The target is a bacterial metal-sulfur cluster assembly factor.

Target sequence: MRMRRDLKNIDDPIIKDILDLLIPIQDPELGLSIVDLGLVYDIRYDLDKKELEIDVTLTTPYCPWGDAMLNQIEEAVKGYKGFQKVSVNVVWDPPYNPMEMAEDYIKEMIGLY

Starting nanobody, numbered sequentially along the chain: QVQLQESGGGLVQAGGSLRLSCKASGITLSEYVVTWYRQAPGKERELVALITSTGVILTVDSVKGRFTISRDNVQNTVYLEMNNLKPEDTAVYYCNANSVRRRENYWGQGTQVTVSS

Structure prediction before any mutation:
């Protein structure tokens, strides 16, 4: 069962580097960092098999731009640590909740106090 | 008080070079992802290059081979060395420092780069 992990508090240098590489990628509807929005739900890797898997969600279930964002995520991490297979999955559980998941400056920008 | 100050912009002829600097006070830049963005008039702000706290570098394809990002931890400064400049590189260049672990995000005020033909 795949769950949303608290990636920002995990002390794993590979997860940290991958999150850092994803910072400039923007949600296509809001134009804000997918990392700061809290849209990156999980990062899983296997160094021996050189496999990397990233779970993300979208701000709405109806998002026609999602494929472009997934490609940007894949491009940002390709070649990092010699990973040969990069999979980016859209997940919907738990439903995105910016009050719980977004950084404080994001909540101010989109009108959540 | 945290402050990021960009400098090194200006007017340059096509084919020329500039080095932008992002100097920080109030934070240690080596603990942050430092990113250069640019924004041309009427266009969206776009990524140019970044350097992570562990030294991983990402440079977008449109400037790869021409632009180089680097960090000087003693001066607490990140640089963008821009070579073989083209009119298409004309933009305001912004420095950003982001720490996922610290949950901090800071922007500079930008420096104008103008490349004449």
């Amino acid at each position: 069962m795949r769950m949303r992990r608290d990636l920002k508090n995990i002390d794993d240098p590979i997860i940290k580097d991958i999150l850092d590489l994803l910072i400039p990628i923007q949600d296509p509807e809001l134009g804000l960092s997918i990392v700061d929005l809290g849209l990156v739900y999980d990062i899983r890797y296997d160094l021996d098999k050189k496999e990397l898997e990233i779970d993300v969600t979208l701000t709405t279930p109806y998002c026609p731009w999602g494929d472009a964002m997934l490609n940007q995520i894949e491009e940002a991490v390709k070649g990092y640590k010699g990973f040969q297979k990069v999979s980016v999955n859209v997940v919907w559980d738990p439903p995105y909740n910016p009050m719980e998941m977004a950084e404080d400056y994001i909540k101010e920008m989109i009108g959540l106090y | 008080q945290v402050q990021l100050q960009e400098s090194g912009g200006g007017l340059v002829q096509a084919g020329g070079s500039l080095r932008l600097s992002c100097k920080a006070s109030g934070i240690t830049l080596s603990e942050y992802v430092v990113t250069w963005y640019r924004q041309a008039p009427g266009k969206e702000r776009e990524l140019v290059a970044l350097i992570t706290s562990t030294g991983v570098i990402l440079t977008v394809d449109s400037v790869k081979g021409r632009f180089t990002i680097s960090r000087d931890n003693v001066q607490n400064t990140v640089y963008l060395e821009m070579n073989n400049l083209k009119p298409e590189d004309t933009a305001v260049y912004y420095c950003n420092a982001n720490s996922v672990r610290r949950r901090e995000n800071y922007w500079g005020q930008g420096t104008q780069v103008t490349v004449s033909s």

All structures and binding outcomes here come from computed predictions, and none was measured.

## Round 1: V56Y

The binder's V56, in CDR2, lay against the target's L21 and Y80. With V56Y, the predicted outcome was an improvement in binding, and this variant became the running best. Tyrosine kept both partners, probably covering this hydrophobic patch more fully. Nearby, the binder's T52 gained a hydrogen bond to target D17, and its S53 gained backbone and side-chain hydrogen bonds to target D20.

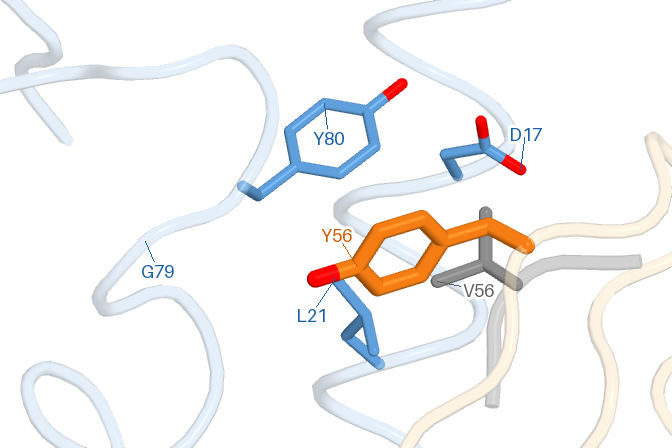
V56Y beside target D17, L21, G79 and Y80, with the old side chain gray, the new one orange and target residues blue. Only one of the repeated predictions is pictured each time, with dashes for its possible hydrogen bonds; the description keeps to bonds found in a majority of the models.

## Round 2: L50M+Y56F+L58Y

All three CDR2 residues touched target L21, with L50 also reaching P24 and Y56 reaching Y80. The combination was predicted to strongly disfavor complex formation. The model could not place the binder reliably. Reshaping three side chains around one leucine may have spoiled the fit, but no single mutation could be blamed.

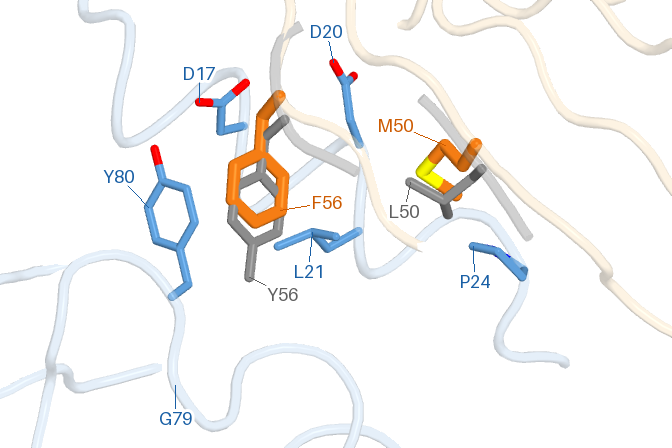
Y56F and L50M near target L21, P24 and Y80.

## Round 3: V33A+T54K+Y56N

V33 in CDR1 contacted target D20, T54 in CDR2 hydrogen-bonded to target D17, and Y56 covered target L21 and Y80. The modelled interaction suffered badly. The binder shifted, leaving A33 against target Q26, K54 grazing L30 and G31, and N56 on M109. Giving up a short hydrogen-bonding residue and a hydrophobic contact together plausibly loosened CDR2's hold.

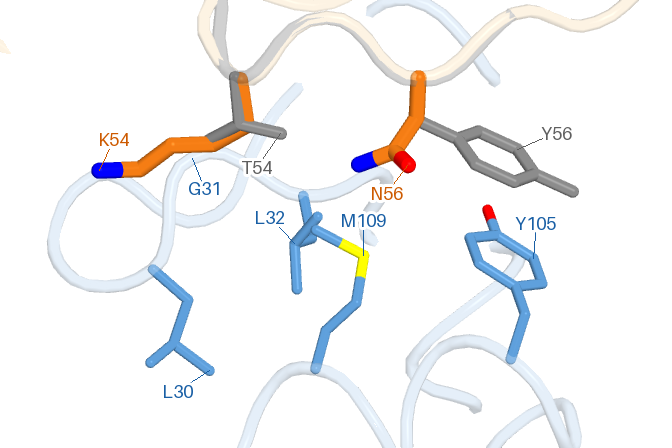
Y56N and T54K near target L30, G31 and M109, with the old binder overlaid on the variant's pose.

## Round 4: S53R

S53 in CDR2 hydrogen-bonded to target D20 through both backbone and side chain. For this binder, S53R was predicted to be roughly binding-neutral, and it was not kept. Arginine retained the backbone bond, formed a salt bridge with D20, and lay along target K16, hydrogen-bonding to its backbone. Elsewhere, binder T54 picked up target P13, while framework Y37 lost target P24. These gains and losses may have cancelled out.

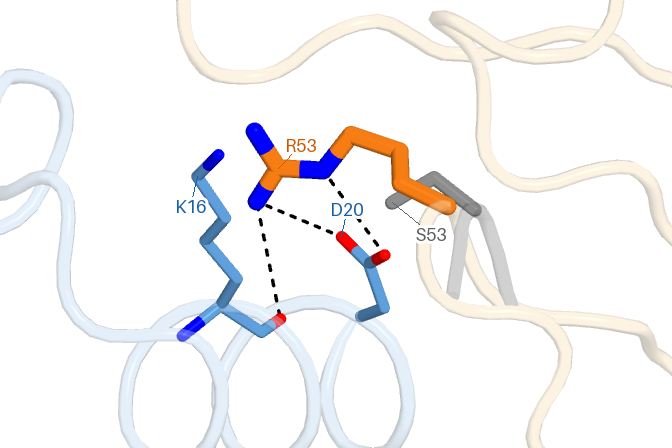
S53R beside target K16 and D20.

## Round 5: V33A+N98R

V33 rested on target D20, while N98 in CDR3 touched target I23 and hydrogen-bonded to D36. Relative to the running best, the pair made the predicted interaction stronger, and both mutations were carried forward.

A33 still reached D20. R98 kept I23 and formed a salt bridge with D36, although binder V100 lost target L19 and binder N105 lost its packing on target Y105. Arginine suits such a spot because its aliphatic stem can cover a hydrophobic residue while its tip meets a carboxylate. That is a plausible explanation, but neither mutation was tested alone.

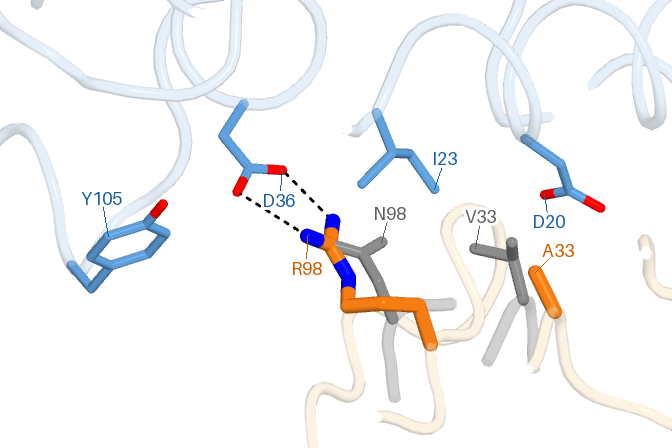
N98R and V33A with target D20, I23, D36 and Y105.

## Round 6: T28S+S53R+R103G

T28 in CDR1 had no lasting target contact, and S53 hydrogen-bonded to target D20. The binder's R103, in CDR3, formed a salt bridge with target E103 but also sat near the positively charged target K8. Predicted binding improved, and all three mutations joined the running best.

S28 remained out of contact, R53 lay against K16 and paired with D20, and G103 only brushed E103. Since S53R alone had been neutral in the earlier background, relief of the repulsion from K8 may have contributed, even at the cost of a salt bridge.

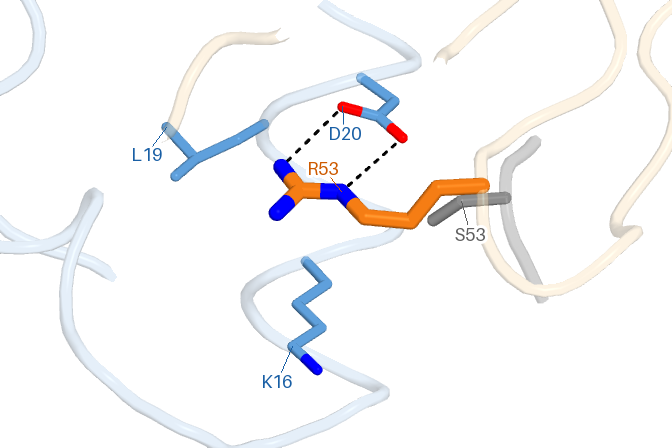
S53R with target K16, L19 and D20.

## Round 7: L50N+Y56I

The binder's L50 sat on target P24, and its Y56 on target L21 and Y80. The computed outcome was a steep decline in binding, with no dependable pose. Asparagine is a polar partner for a nonpolar proline ring, and isoleucine has less reach than tyrosine, so either could have contributed.

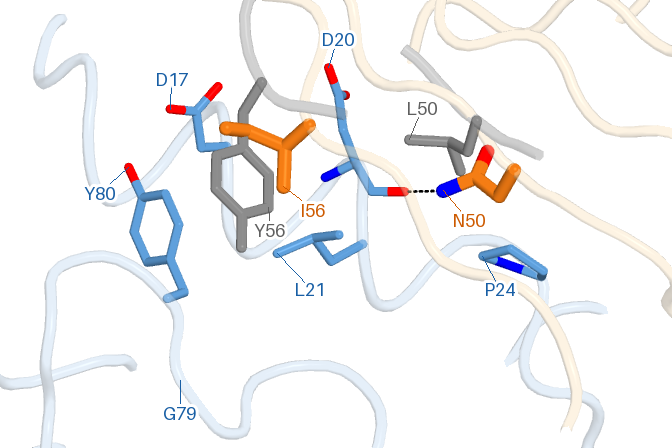
Y56I and L50N near target L21, P24 and Y80.

## Round 8: Y56Q+G103N

Y56 covered target L21 and Y80, while G103 scarcely reached target E103. In the model, this pair heavily disfavored complex formation. Yet Q56 kept both partners, and N103 added packing and a hydrogen bond to E103. The contacts alone did not explain the drop, though a flexible polar amide is probably a poor substitute for a ring on that patch.

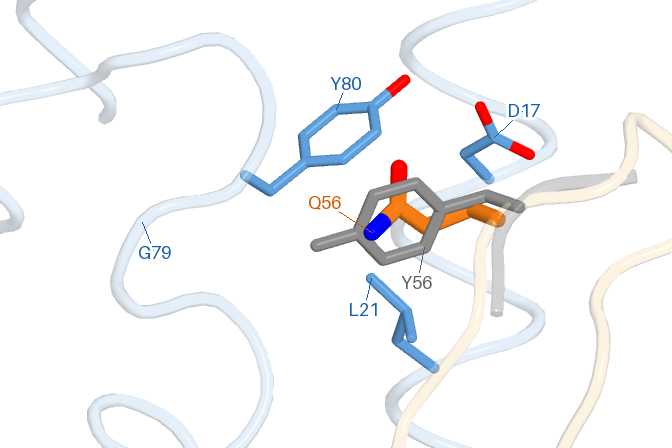
Y56Q beside target D17, L21, G79 and Y80.

## Round 9: R53N

R53 lay along target K16 and held D20 by both a salt bridge and a backbone hydrogen bond. The predicted interaction with the R53N variant suffered. Only the backbone bond survived. Asparagine apparently offered neither arginine's reach nor the side-chain bond to D20 that serine had made.

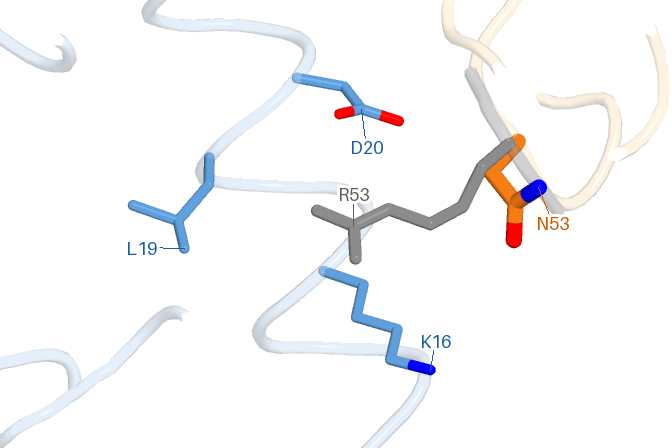
R53N with target K16, L19 and D20.

## Round 10: R53N+G103N

In the running best, R53 engaged target K16 and D20, and G103 made only glancing contact with target E103. Together, the mutations hindered predicted binding.

N53 again kept just its backbone bond, and N103 hydrogen-bonded to E103. Binder Y56 gained hydrogen bonds to the backbone of target G79 and Y80, but binder T54 lost target P13 and binder R101 approached the like-charged target K16. G103N neither rescued R53N nor deepened the loss much, which suggests Y56Q was the main problem in round 8.

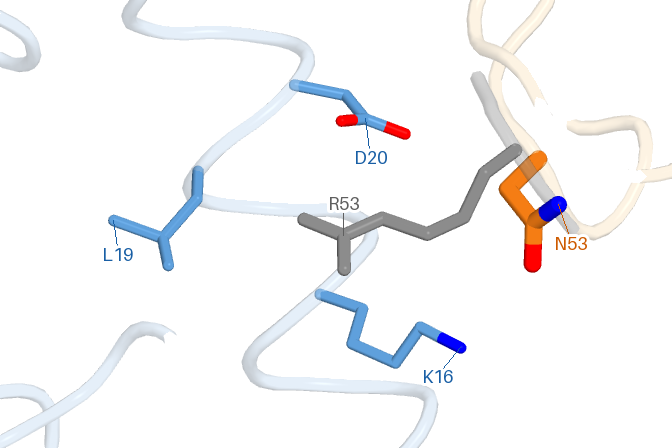
R53N, in the double mutant, near target K16, L19 and D20.

## Round 11: R98V+V100M+N105W

In CDR3, R98 contacted target I23 and D36, V100 touched target K8, I23 and V35, and N105 skimmed target D36 and Y105. Compared with the running best, the modelled interaction became weaker.

V98 kept I23 but could not form the salt bridge. M100 traded K8 and I23 for target E103, and W105 hardly reached target Y105. Binder Y37 regained target P24, but that probably did not make up for the lost charge pair and the reduced coverage of I23.

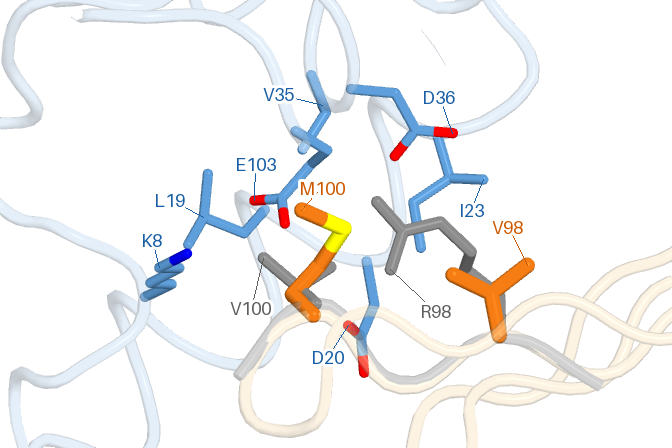
V100M and R98V near target K8, I23, V35, D36 and E103.

## Round 12: T52N

T52 in CDR2 hydrogen-bonded to target D17 and nestled against D17, D20 and L21. Predicted binding with T52N worsened sharply, and no reliable pose emerged. Threonine supplies a hydroxyl and a methyl group close to the backbone, a good match for a tight site bordered by aspartates and a leucine. Asparagine can also donate hydrogen bonds, but its longer, more polar side chain likely did not fit.

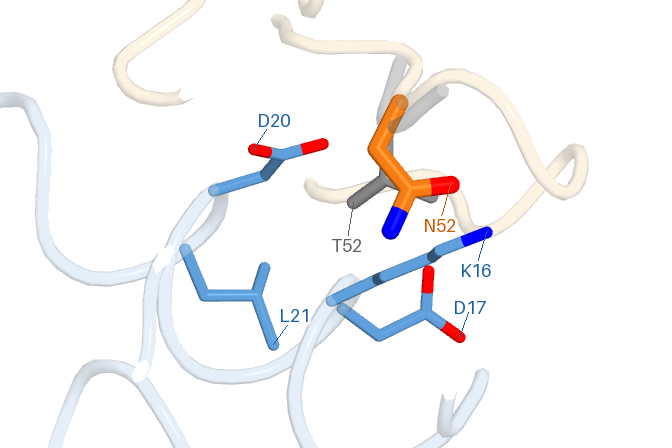
T52N overlaid on the earlier design's pose, with target K16, D17, D20 and L21.

## Round 13: R53Y+Y56T+R101Q

R53 engaged target K16 and D20, Y56 covered target L21 and Y80, and R101 in CDR3 lightly touched target K8 and N9. The predicted outcome was essentially no change in binding, so the running best stayed.

Y53 kept the K16 contact and the backbone bond to D20, T56 touched only Y80, and Q101 reached K16. Binder L58 gained target A76, while binder T54 lost target P13. Neither the salt bridge at 53 nor the ring at 56 was indispensable here, perhaps because removing positive charge near the target's lysines compensated.

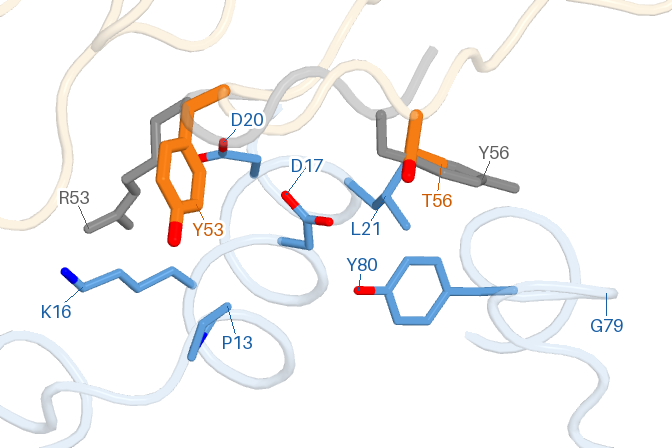
R53Y and Y56T near target K16, D20, L21 and Y80.

## Round 14: L58I+N105R

The binder's L58 rested on target L21, and its N105 was at the fringe of target D36 and Y105. The pair likely left complex formation about the same, and was not adopted. I58 preserved the hydrophobic contact with L21, while R105 lay against target Y105 without forming a salt bridge to D36. A conservative swap and an extra peripheral contact seemingly mattered little.

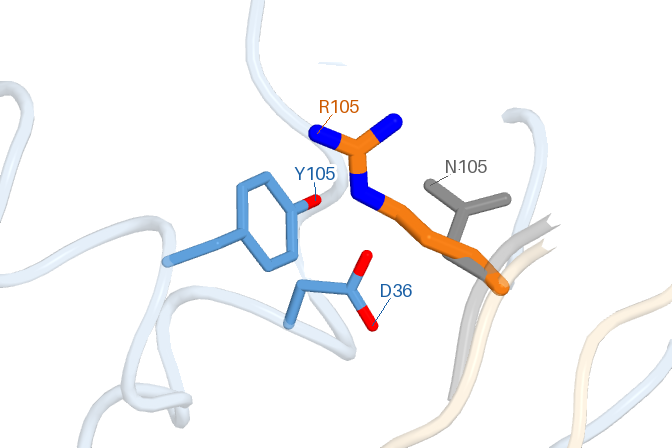
N105R beside target D36 and Y105.

## Round 15: L50D+Y56L+L58F

L50 contacted target P24, Y56 contacted L21 and Y80, and L58 also touched L21. The computed interaction suffered severely, and the binder had no convincing placement. Burying a carboxylate against proline on an already acidic surface would be costly, making L50D a natural suspect, though the other two mutations could also have disturbed the packing around L21.

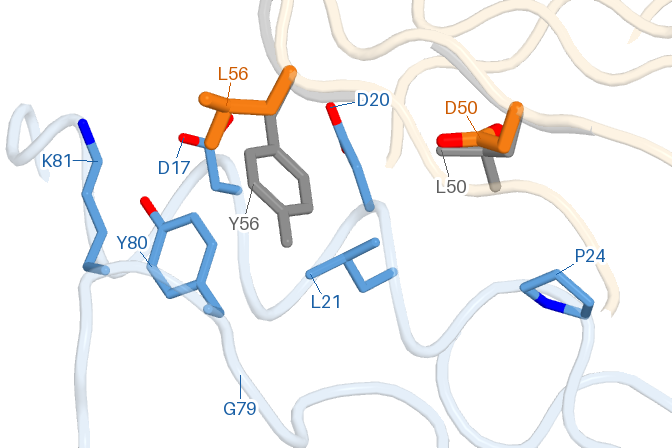
Y56L and L50D overlaid on the earlier design's pose, near target D20, L21, P24 and Y80.

## Round 16: A33T+L50F

A33 touched target D20, and L50 touched target P24. These mutations were predicted to hinder binding greatly. The binder took a different pose, with T33 hydrogen-bonded to the backbone of D20 and both new side chains on P24. Enlarging both residues may have crowded the original arrangement, even though position 50 stayed hydrophobic.

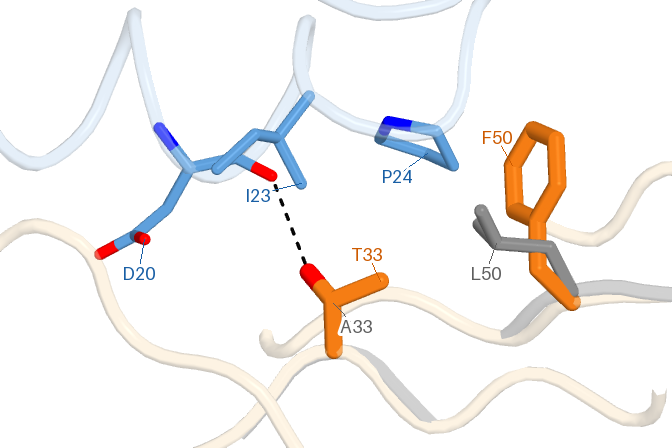
A33T and L50F near target D20, I23 and P24, with the old binder overlaid on the variant's pose.

## Round 17: T52Y+V100W

T52 sat among target D17, D20 and L21, and V100 among target K8, I23 and V35. Against the running best, the predicted interaction was far weaker. No trustworthy pose was found. Two large aromatics in places occupied by compact, branched side chains probably kept the surfaces from closing together.

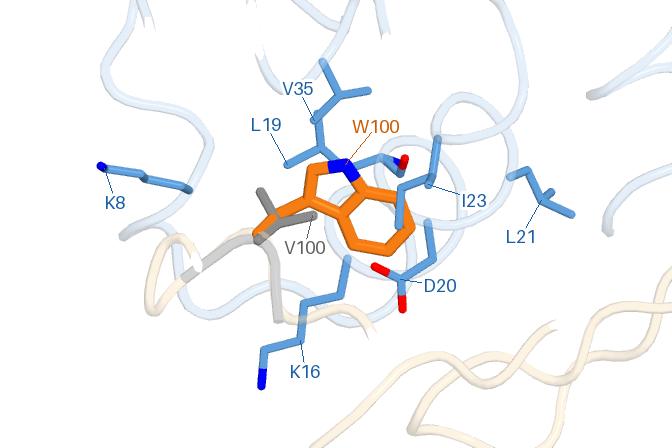
V100W overlaid on the earlier design's pose, near target K8, L19, I23 and V35.

## Round 18: T52Y

Here only T52 changed, the binder residue that hydrogen-bonded to target D17 and touched D20 and L21. Modelled binding worsened drastically. The binder docked differently, with Y52 hydrogen-bonding to the backbone of target I23 and lying against Q26 and S33. As with asparagine, the original site seemed unable to accept a larger residue. T52Y alone could therefore account for the drop in round 17.

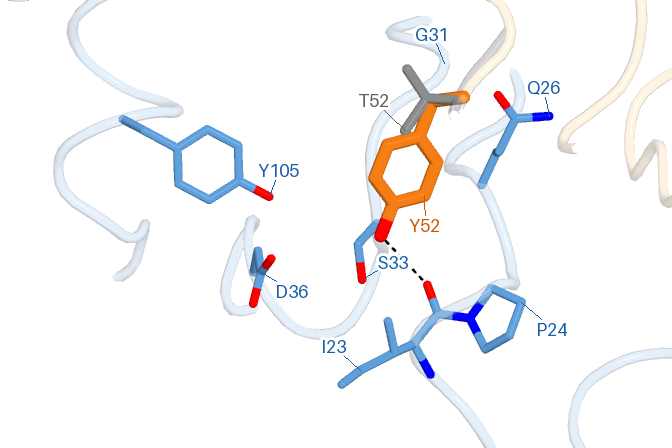
T52Y near target I23, Q26 and S33, with the old binder overlaid on the variant's pose.

## Round 19: V100F

The binder's V100 contacted target K8, I23 and V35. With V100F, the predicted outcome was a decline in binding. Phenylalanine kept all three partners and added target L19, while binder R53 gained packing on target D20. The contacts did not explain the loss, although the ring may have fitted only with some strain.

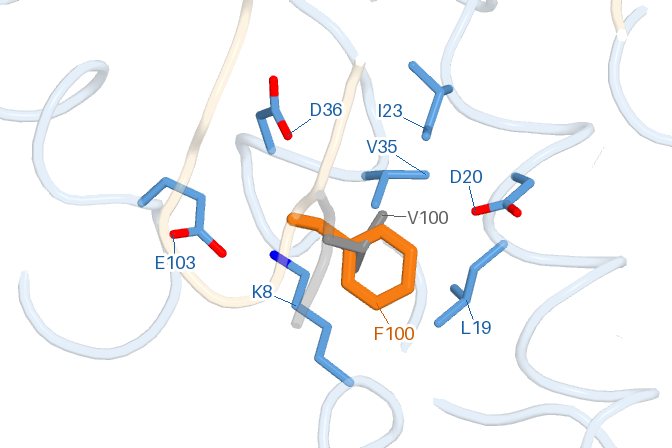
V100F among target K8, L19, I23 and V35.

## What the predictions favor

The best design came from round 6 and carried T28S+V33A+S53R+V56Y+N98R+R103G. It had a confidently modelled interface and was predicted to bind far better than the starting nanobody.

Final sequence: QVQLQESGGGLVQAGGSLRLSCKASGISLSEYAVTWYRQAPGKERELVALITRTGYILTVDSVKGRFTISRDNVQNTVYLEMNNLKPEDTAVYYCNARSVRRGENYWGQGTQVTVSS

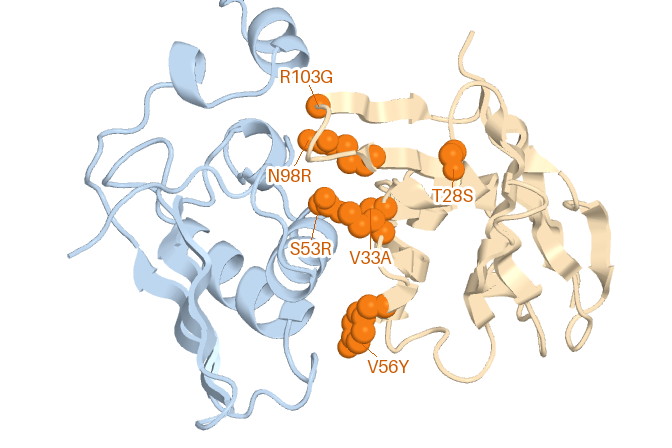
The whole final complex, with the target pale blue, the binder pale orange and the side chains that differ from the start as orange spheres.

The predictions favor a binder that fits closely along the target's helical stretch from K16 to I23, pairing with its aspartates and covering the neighboring hydrophobic residues. In CDR2, that means threonines at 52 and 54 to hydrogen-bond with target D17. Position 53 does well with a backbone bond to target D20 plus a side chain that engages D20 or K16, as arginine does.

For the nonpolar surface, the models favor tyrosine at binder position 56 over target L21 and Y80, although threonine was tolerated in one combination. Leucine or isoleucine at 58 covers L21, and leucines at 47 and 50 cover target P24, with a small residue at 33 against D20. In CDR3, the preferred arrangement has arginine at 98 spanning target I23 and D36, and a compact valine at 100 against K8, I23 and V35.

The clearest things to avoid are larger residues at 52, asparagine at 53 and added bulk at 100. Amides at 56 and replacements for L50 also fared badly in the predictions, though always alongside other mutations. Positive charge near the target's K8 and K16 deserves caution unless, like R53, it has a well-placed acidic partner.